# Designing a minibinder for a bacterial four helix bundle protein

The target is a bacterial four helix bundle protein.

Target sequence: MANYKKLIVWQKAHQLALEVYRLTENFPKSEQYSLTLQLKRAVLSIPTNIVEGYNRKSKREFAYFIDISLGSLAEVEYLLDFSVDIGYIKSENLVLIRELIEEVGKLLWSIQKTKLQP

Starting binder sequence: SEEELEKVQMQVGDFYYDNMDEAGELLLNKNLSKEETFEKLEKIMDEDPDASEEMRKAVREIFEELLQ

Co-folded model of the target and the binder:
Amino acid sequence: MANYKKLIVWQKAHQLALEVYRLTENFPKSEQYSLTLQLKRAVLSIPTNIVEGYNRKSKREFAYFIDISLGSLAEVEYLLDFSVDIGYIKSENLVLIRELIEEVGKLLWSIQKTKLQP
Amino acid sequence: SEEELEKVQMQVGDFYYDNMDEAGELLLNKNLSKEETFEKLEKIMDEDPDASEEMRKAVREIFEELLQ
């Protein structure tokens, strides 16, 4: 029924979301409804839009949702960089997360590029 | 011609959608040389009855860009 779980792009995006959620457990409670909420929403949007697009009728609609996931990935990368700059995260604690971001990006871009070529 | 380009683009999209997991595994596999990666990619395309030479070239170009 929910065949999206076999998709490698979903598996990697899901793993990224789990790692980011775990990372935010160390964020100050004062950010619970600000930076932490924004980051969690952005990272969860990545696999959510993959699922949404996968259930659509056409490949063009799938690509539309993949583009949304790409935007959310860029937002996550920025918010994590900001979190390092403001001192909430040490950069060395992002090694796995940055690897997952790179992998998710490669997979999302590979899908996007297949429909953007004239 | 524009019709030929649209045909190739559709073929690329259809191929990739149908083979998304295998292609994704190749893109992420750090244990393969670039040469091994393209060899395996060609094998996937060999199994597609609709693969044209133009489609194969376009898919290879996408992989070249992403594997840099």

Every structure and every change in binding described here is a computational estimate, not a measurement.

## The binder's first helix

Round 1 makes the replacements Y17W and L28R, which together are predicted to make the interaction much weaker than in the starting design. Both sit in the binder's first helix, where Tyr17 rests against target Lys59 and Phe62, and Leu28 lies among target Lys12, Glu103, Lys106 and Leu107. The variant has no reliable placement on the target. Tryptophan may be too bulky, or arginine may be repelled by the lysines, but the effects cannot be separated. Neither replacement is kept.

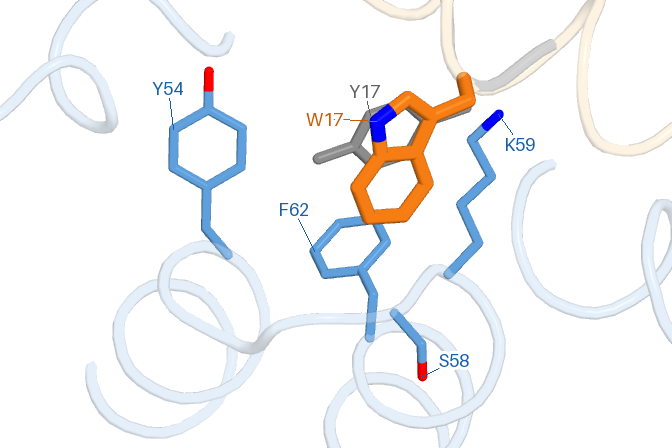
Y17W laid onto the earlier design's pose near target Lys59 and Phe62, with the old side chain gray, the new one orange and target residues blue. Here and below, any dashes link polar atoms that lie close in one sampled model; the text counts only contacts that most of the models share.

In round 2, D18N and D21N together are predicted to benefit binding. Binder position 18 makes no lasting contact before or after. Binder Asp21 touches target Leu7 and Ile8 and hydrogen bonds to the Ile8 backbone; Asn21 keeps all this and adds a hydrogen bond to the backbone of target Lys6. An amide can donate hydrogen bonds where a carboxylate only accepts them, a plausible source of the gain, although D18N may contribute too. Both are carried forward in the best design so far.

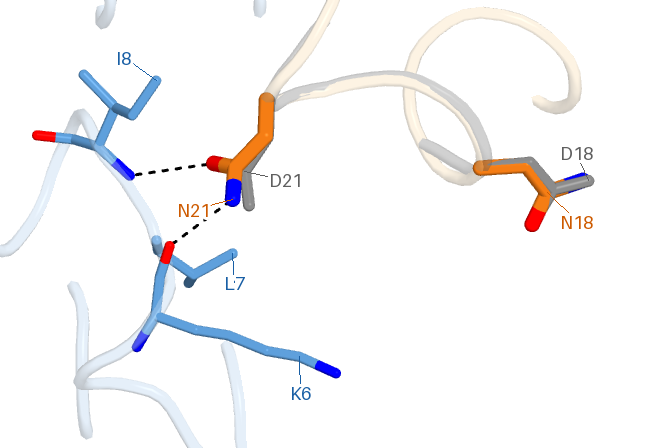
D21N and D18N, with target Lys6, Leu7 and Ile8.

The round 3 variant, V12S with L28I, is predicted to bind less avidly than the best design so far. Binder Val12 leans on target Thr114, whereas Ser12 finds no steady partner. Binder Ile28 keeps target Glu103 and Leu107 but exchanges Lys106 for Ile8 and Lys12, and binder Leu66 loses target Lys113. Less nonpolar surface at 12 or different branching at 28 may loosen the fit. The pair is dropped.

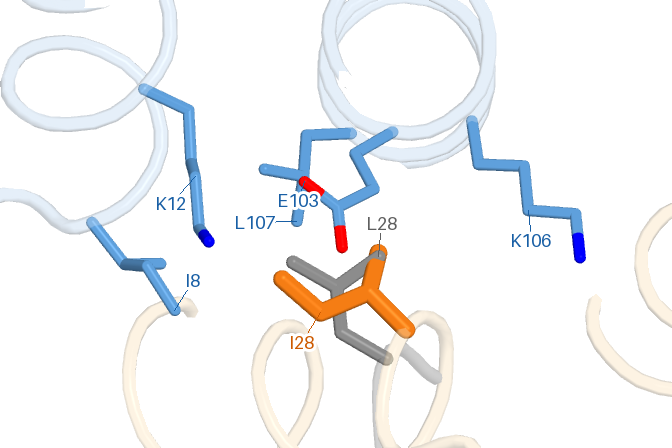
L28I among target Ile8, Lys12, Glu103, Lys106 and Leu107.

## The first and third helices together

Round 4 brings L28A and I62M, and the variant is expected to associate far less readily than the best design so far. Ile62, in the binder's third helix, normally lies against target Lys113 and Thr114, but now no dependable bound arrangement emerges. Alanine removes most of the side chain that meets target Leu107, and methionine is more flexible than isoleucine. Either could matter, and both are discarded.

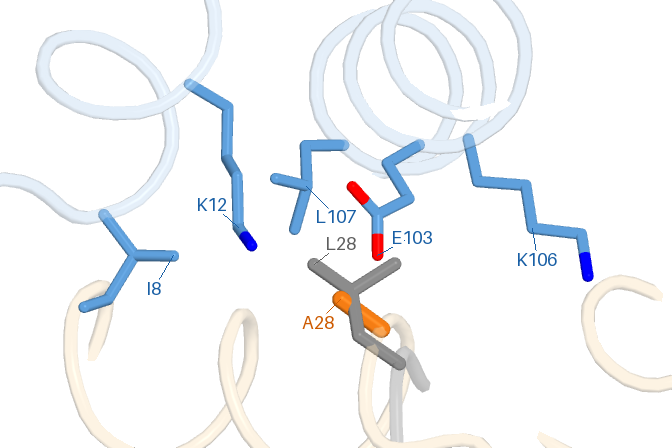
L28A, with target Glu103, Lys106 and Leu107.

In round 5, the V12N and I62Y variant shows greatly reduced predicted binding and is set aside. Binder Val12 and Ile62 both touch target Thr114, and a polar amide and a large ring may suit that shared patch poorly. The modelled complex is too uncertain to supply new contacts.

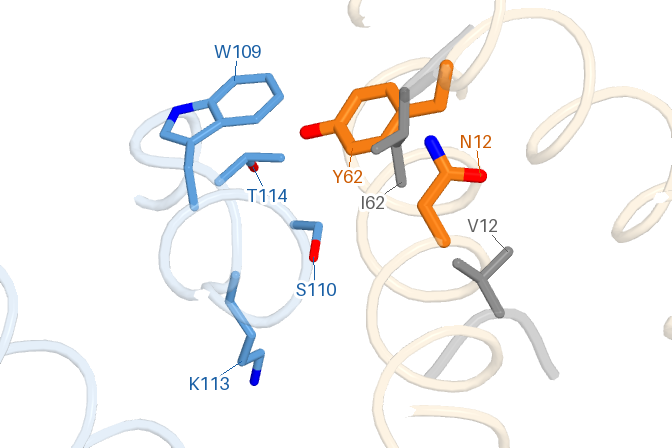
I62Y and V12N near target Trp109, Ser110, Lys113 and Thr114.

Round 6 tries N21L and L27I, which make the computed interaction much weaker than in the best design so far. Binder Leu27 only grazes target Lys106 and Ser110, while Asn21 bonds to the backbone of target Lys6 and Ile8. A leucine side chain cannot form hydrogen bonds, which may help explain why the variant finds no convincing position. Neither replacement stays.

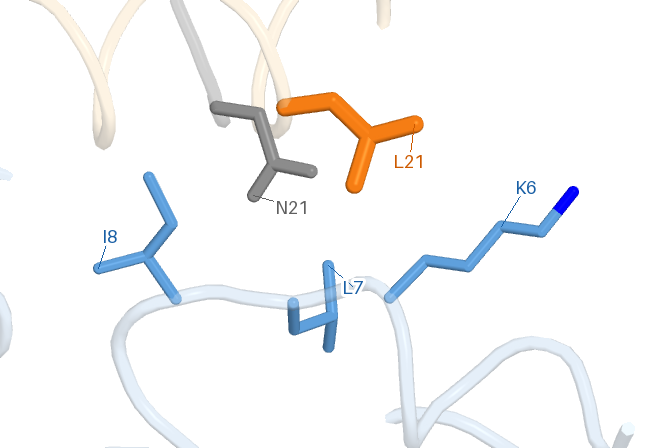
N21L beside target Lys6, Leu7 and Ile8.

In round 7, L28H and I62E are predicted to be very harmful to binding and are not adopted. The variant cannot be placed with confidence. The binder's Leu28 and Ile62 lie against target Lys106 and Lys113, respectively, so polar replacements might seem suitable. But lysine has a long hydrocarbon stem, which may prefer a nonpolar neighbor.

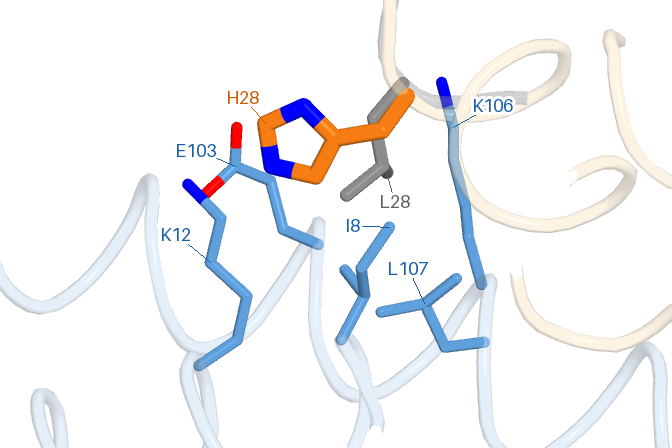
L28H laid onto the earlier design's pose, with target Glu103, Lys106 and Leu107.

The round 8 variant, Q9D with V12N, is expected to bind far less avidly than the best design so far. In the binder's first helix, Gln9 brushes target Thr114 and Gln117, and Val12 rests on Thr114; neither new residue holds a contact. Binder Ile62 gains target Ser110, but binder Tyr16 loses its hydrogen bond to that serine and binder Leu66 leaves target Lys113. The disturbance seems to spread beyond the replaced sites, and the pair is dropped.

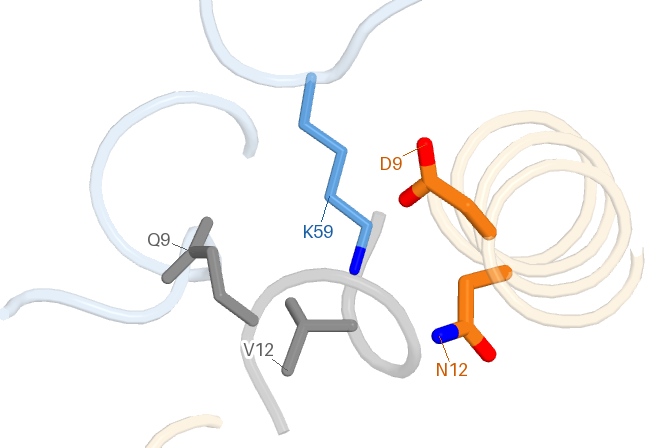
Q9D and V12N, with the old binder laid onto the new pose and target Lys59 drawn.

Round 9 pairs Q9W with L28M, and the target is predicted to associate less readily with this variant. Despite its size, binder Trp9 only skims target Lys113, Thr114, Leu116 and Gln117. Binder Met28 retains target Glu103 and Leu107 but trades Lys106 for Lys12, much as isoleucine does. This suggests that shape matters at 28 as well as hydrophobicity. The round 2 design remains the best design so far.

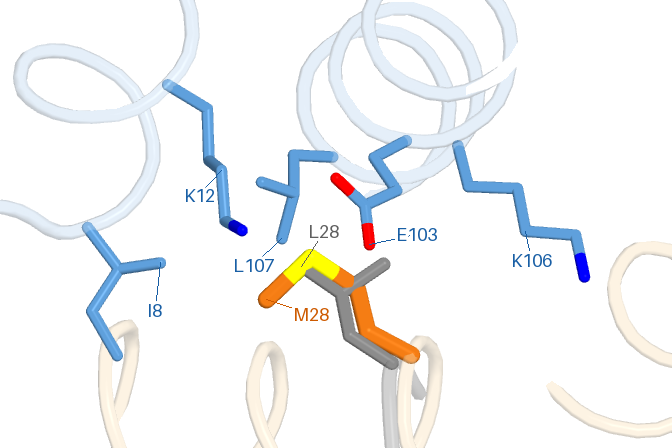
L28M among target Lys12, Glu103, Lys106 and Leu107.

## The aromatic middle of the interface

In round 10, the Y16T and N21R variant shows sharply reduced binding in the prediction and is discarded. Binder Tyr16, in the first helix, covers target Ser110, Ile111 and Thr114 and hydrogen bonds to Ser110. Threonine is probably too short to span that surface, and arginine may be too long to reproduce the backbone bonds made by binder Asn21. No trustworthy complex is available to check either idea.

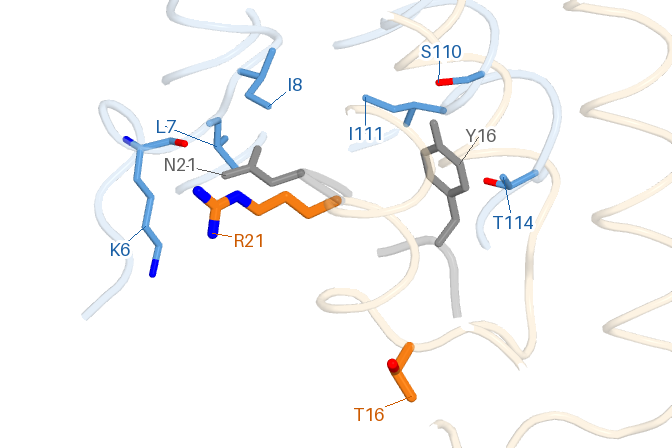
N21R and Y16T laid onto the earlier design's pose, with target Lys6, Leu7, Ile8, Ser110, Ile111 and Thr114.

Round 11 introduces Y16D and Y17R, which make the modelled interaction far weaker than in the best design so far. The binding geometry becomes uncertain. Charged groups replace the rings that cover target Ile111 and Phe62, and binder Arg17 would lie near the like charge of target Lys59, all plausible penalties. Both tyrosines stay in this round.

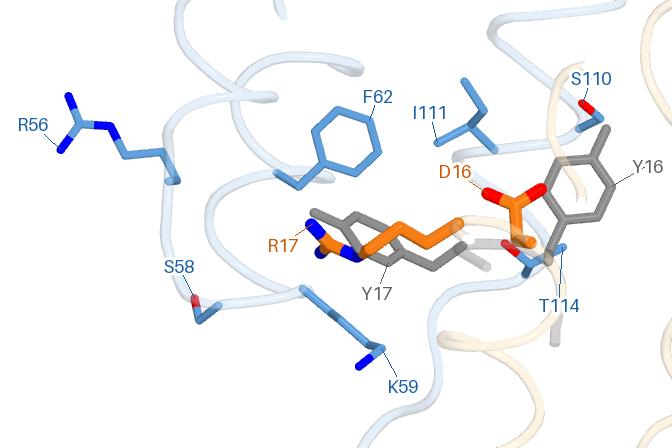
Y17R and Y16D, with target Lys59, Phe62, Ser110, Ile111 and Thr114.

In round 12, Y16F and L66I are predicted to be beneficial for binding. Binder Phe16 still touches target Ser110, without the hydrogen bond, and exchanges Ile111 and Thr114 for Lys113. In the third helix, binder Ile66 keeps leucine's contacts with target Trp109 and Ser110 and swaps Lys113 for Lys106.

The neighbors adjust too. Binder Val12 moves from target Thr114 to Leu116, that threonine gains binder Tyr17 and loses Ile62, and binder Glu65 eases away from target Lys113. The hydroxyl at 16 is apparently dispensable here, and the gain may come from repacking, though neither replacement can be credited alone. Both join the best design so far.

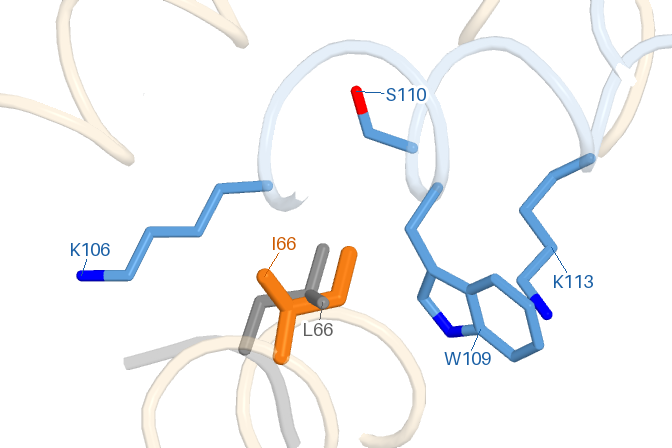
L66I beside target Lys106, Trp109, Ser110 and Lys113.

## The first helix's glycines and their surroundings

The round 13 variant, G13M with Y17F, is predicted to bind less avidly than the best design so far. Binder Gly13 lies just within reach of target Lys113, Thr114, Leu116 and Gln117, whereas Met13 presses against Lys59, Arg60 and Thr114. Binder Phe17 keeps target Lys59 and Phe62 but loses Thr114. The binder shifts: its Leu5 meets target Pro118 and its Glu6 forms a salt bridge with target Arg60, while its Val12 returns from Leu116 to Thr114 and its Phe16 leaves Lys113. New contacts need not mean a better fit, and the pair is dropped.

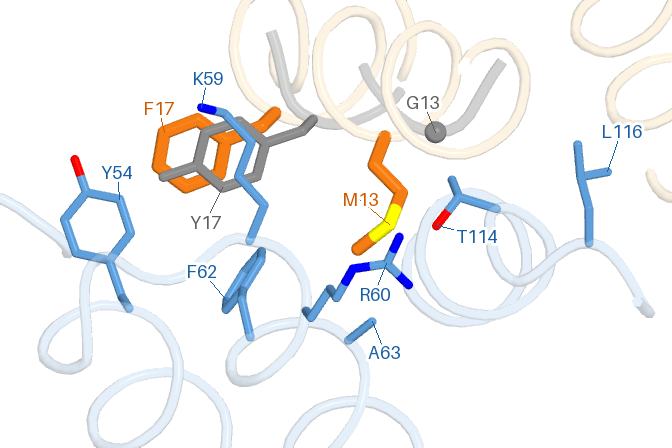
Y17F and G13M near target Lys59, Arg60, Phe62 and Thr114.

Round 14 combines G13M with D14S, giving a variant expected to associate less readily than the best design so far. Binder Met13 meets target Lys59, Arg60, Thr114 and Lys115. Binder Ser14 still touches target Lys59 but cannot form the salt bridge that Asp14 makes. The binder again shifts, and its Val12, Phe16 and Tyr17 lose target Leu116, Lys113 and Thr114, respectively. Lost charge pairing or added bulk could be responsible, and neither replacement is kept.

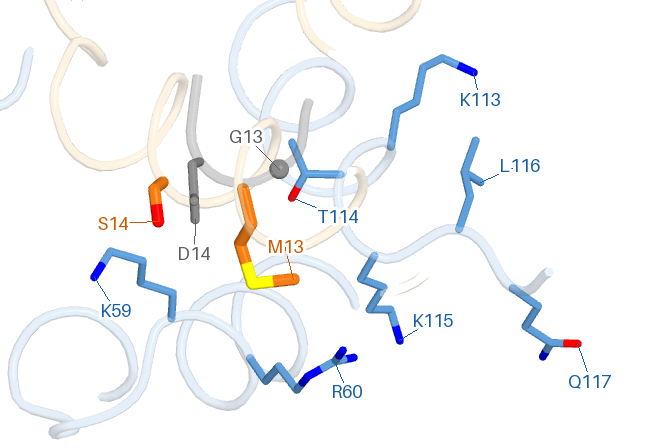
G13M and D14S, with target Lys59, Arg60, Thr114 and Lys115.

In round 15, the G13M and M20L variant shows reduced computed binding and is set aside. Binder Leu20 touches the same target residues as Met20, namely Leu7, Phe62 and Ile111, so its contacts explain little. Binder Met13 again reaches target Lys59, Arg60 and Thr114, and binder Val12, Phe16 and Tyr17 lose the same partners as in round 14. Bulk at 13 is the common suspect, though it is never tested alone.

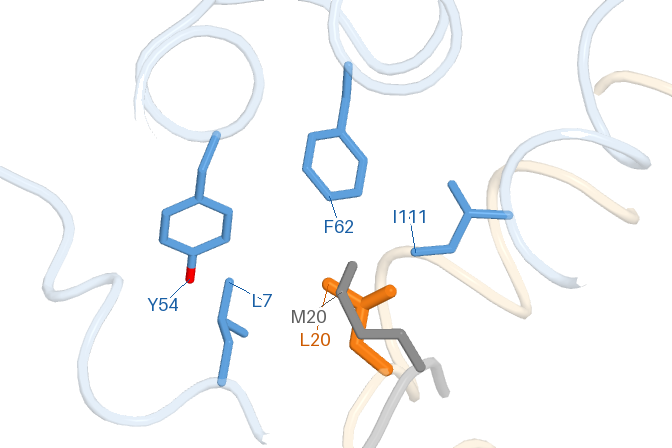
M20L among target Leu7, Tyr54, Phe62 and Ile111.

Round 16 tries G24A and E65D, which make the predicted interaction weaker than in the best design so far. Binder Gly24 scarcely reaches target Leu107, while Ala24 sits against both Ile8 and Leu107. In the third helix, binder Asp65 forms a salt bridge with target Lys113, which Glu65 only brushes. These local gains do not explain the result. The cost may lie with binder Val12, Phe16 and Tyr17, which lose the same partners as in round 15, now without Met13. The pair is discarded.

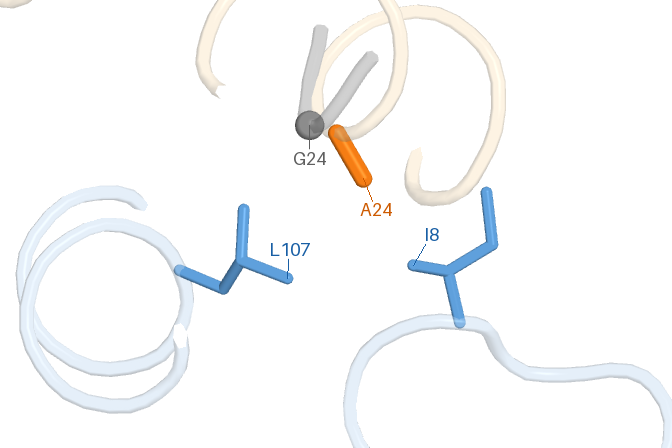
G24A beside target Ile8 and Leu107.

In round 17, D14H and L28M are predicted to harm binding severely and are not adopted. Histidine removes the negative charge that pairs with target Lys59, methionine reshapes the side chain facing target Glu103, Lys106 and Leu107, and no well-defined complex results. L28M still allows one in round 9, so disturbing both sites may be what costs so much, although the rest of the binder differs too.

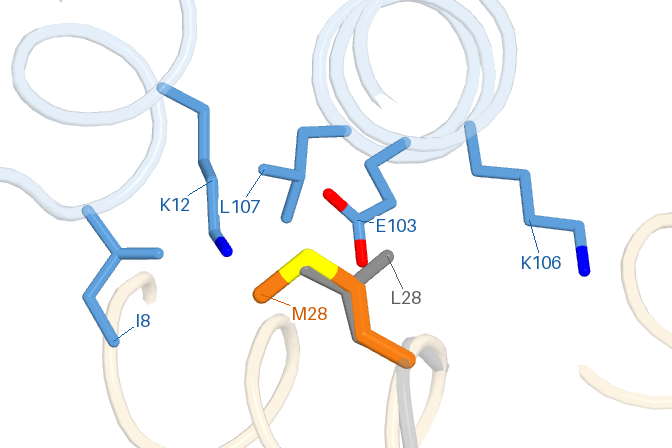
L28M, with target Ile8, Lys12, Glu103, Lys106 and Leu107.

## The whole interface

The best design overall comes from round 12 and carries Y16F, D18N, D21N and L66I. It is predicted to bind far better than the starting design, and its interface is modelled with confidence.

Final binder sequence: SEEELEKVQMQVGDFFYNNMNEAGELLLNKNLSKEETFEKLEKIMDEDPDASEEMRKAVREIFEEILQ

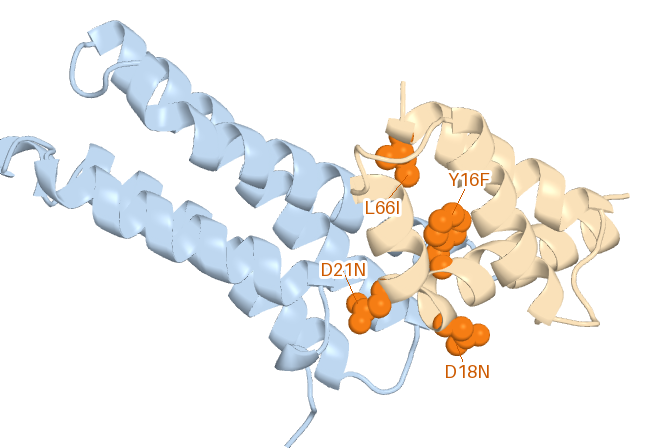
The whole final complex, with the target pale blue, the binder pale orange and the side chains that differ from the start as orange spheres.

The predictions favor a largely nonpolar face along the binder's first helix. They favor rings at 16 and 17, with phenylalanine against target Ser110 and Lys113 and tyrosine against target Lys59, Phe62 and Thr114. Around these, binder Val12 meets target Leu116, Met20 meets target Leu7, Phe62 and Ile111, and Leu28 meets target Glu103, Lys106 and Leu107. On the third helix, branched hydrophobic residues at 62 and 66 cover target Lys106, Trp109, Ser110 and Lys113.

Polar residues are favored where they have a specific partner: an amide at binder position 21 for the backbone of target Lys6 and Ile8, and an acid at 14 for target Lys59. Binder Lys30 also pairs with target Glu99, and binder Met10 makes a backbone hydrogen bond with target Leu116, though neither position is varied.

The predictions disfavor variants with polar residues at binder position 12, bulk at 13, no acid at 14, no ring at 16 or 17, or any of the tested departures from Asn21, Leu28 and Ile62. Because every round changes two residues at once, each of these single-position preferences remains an inference.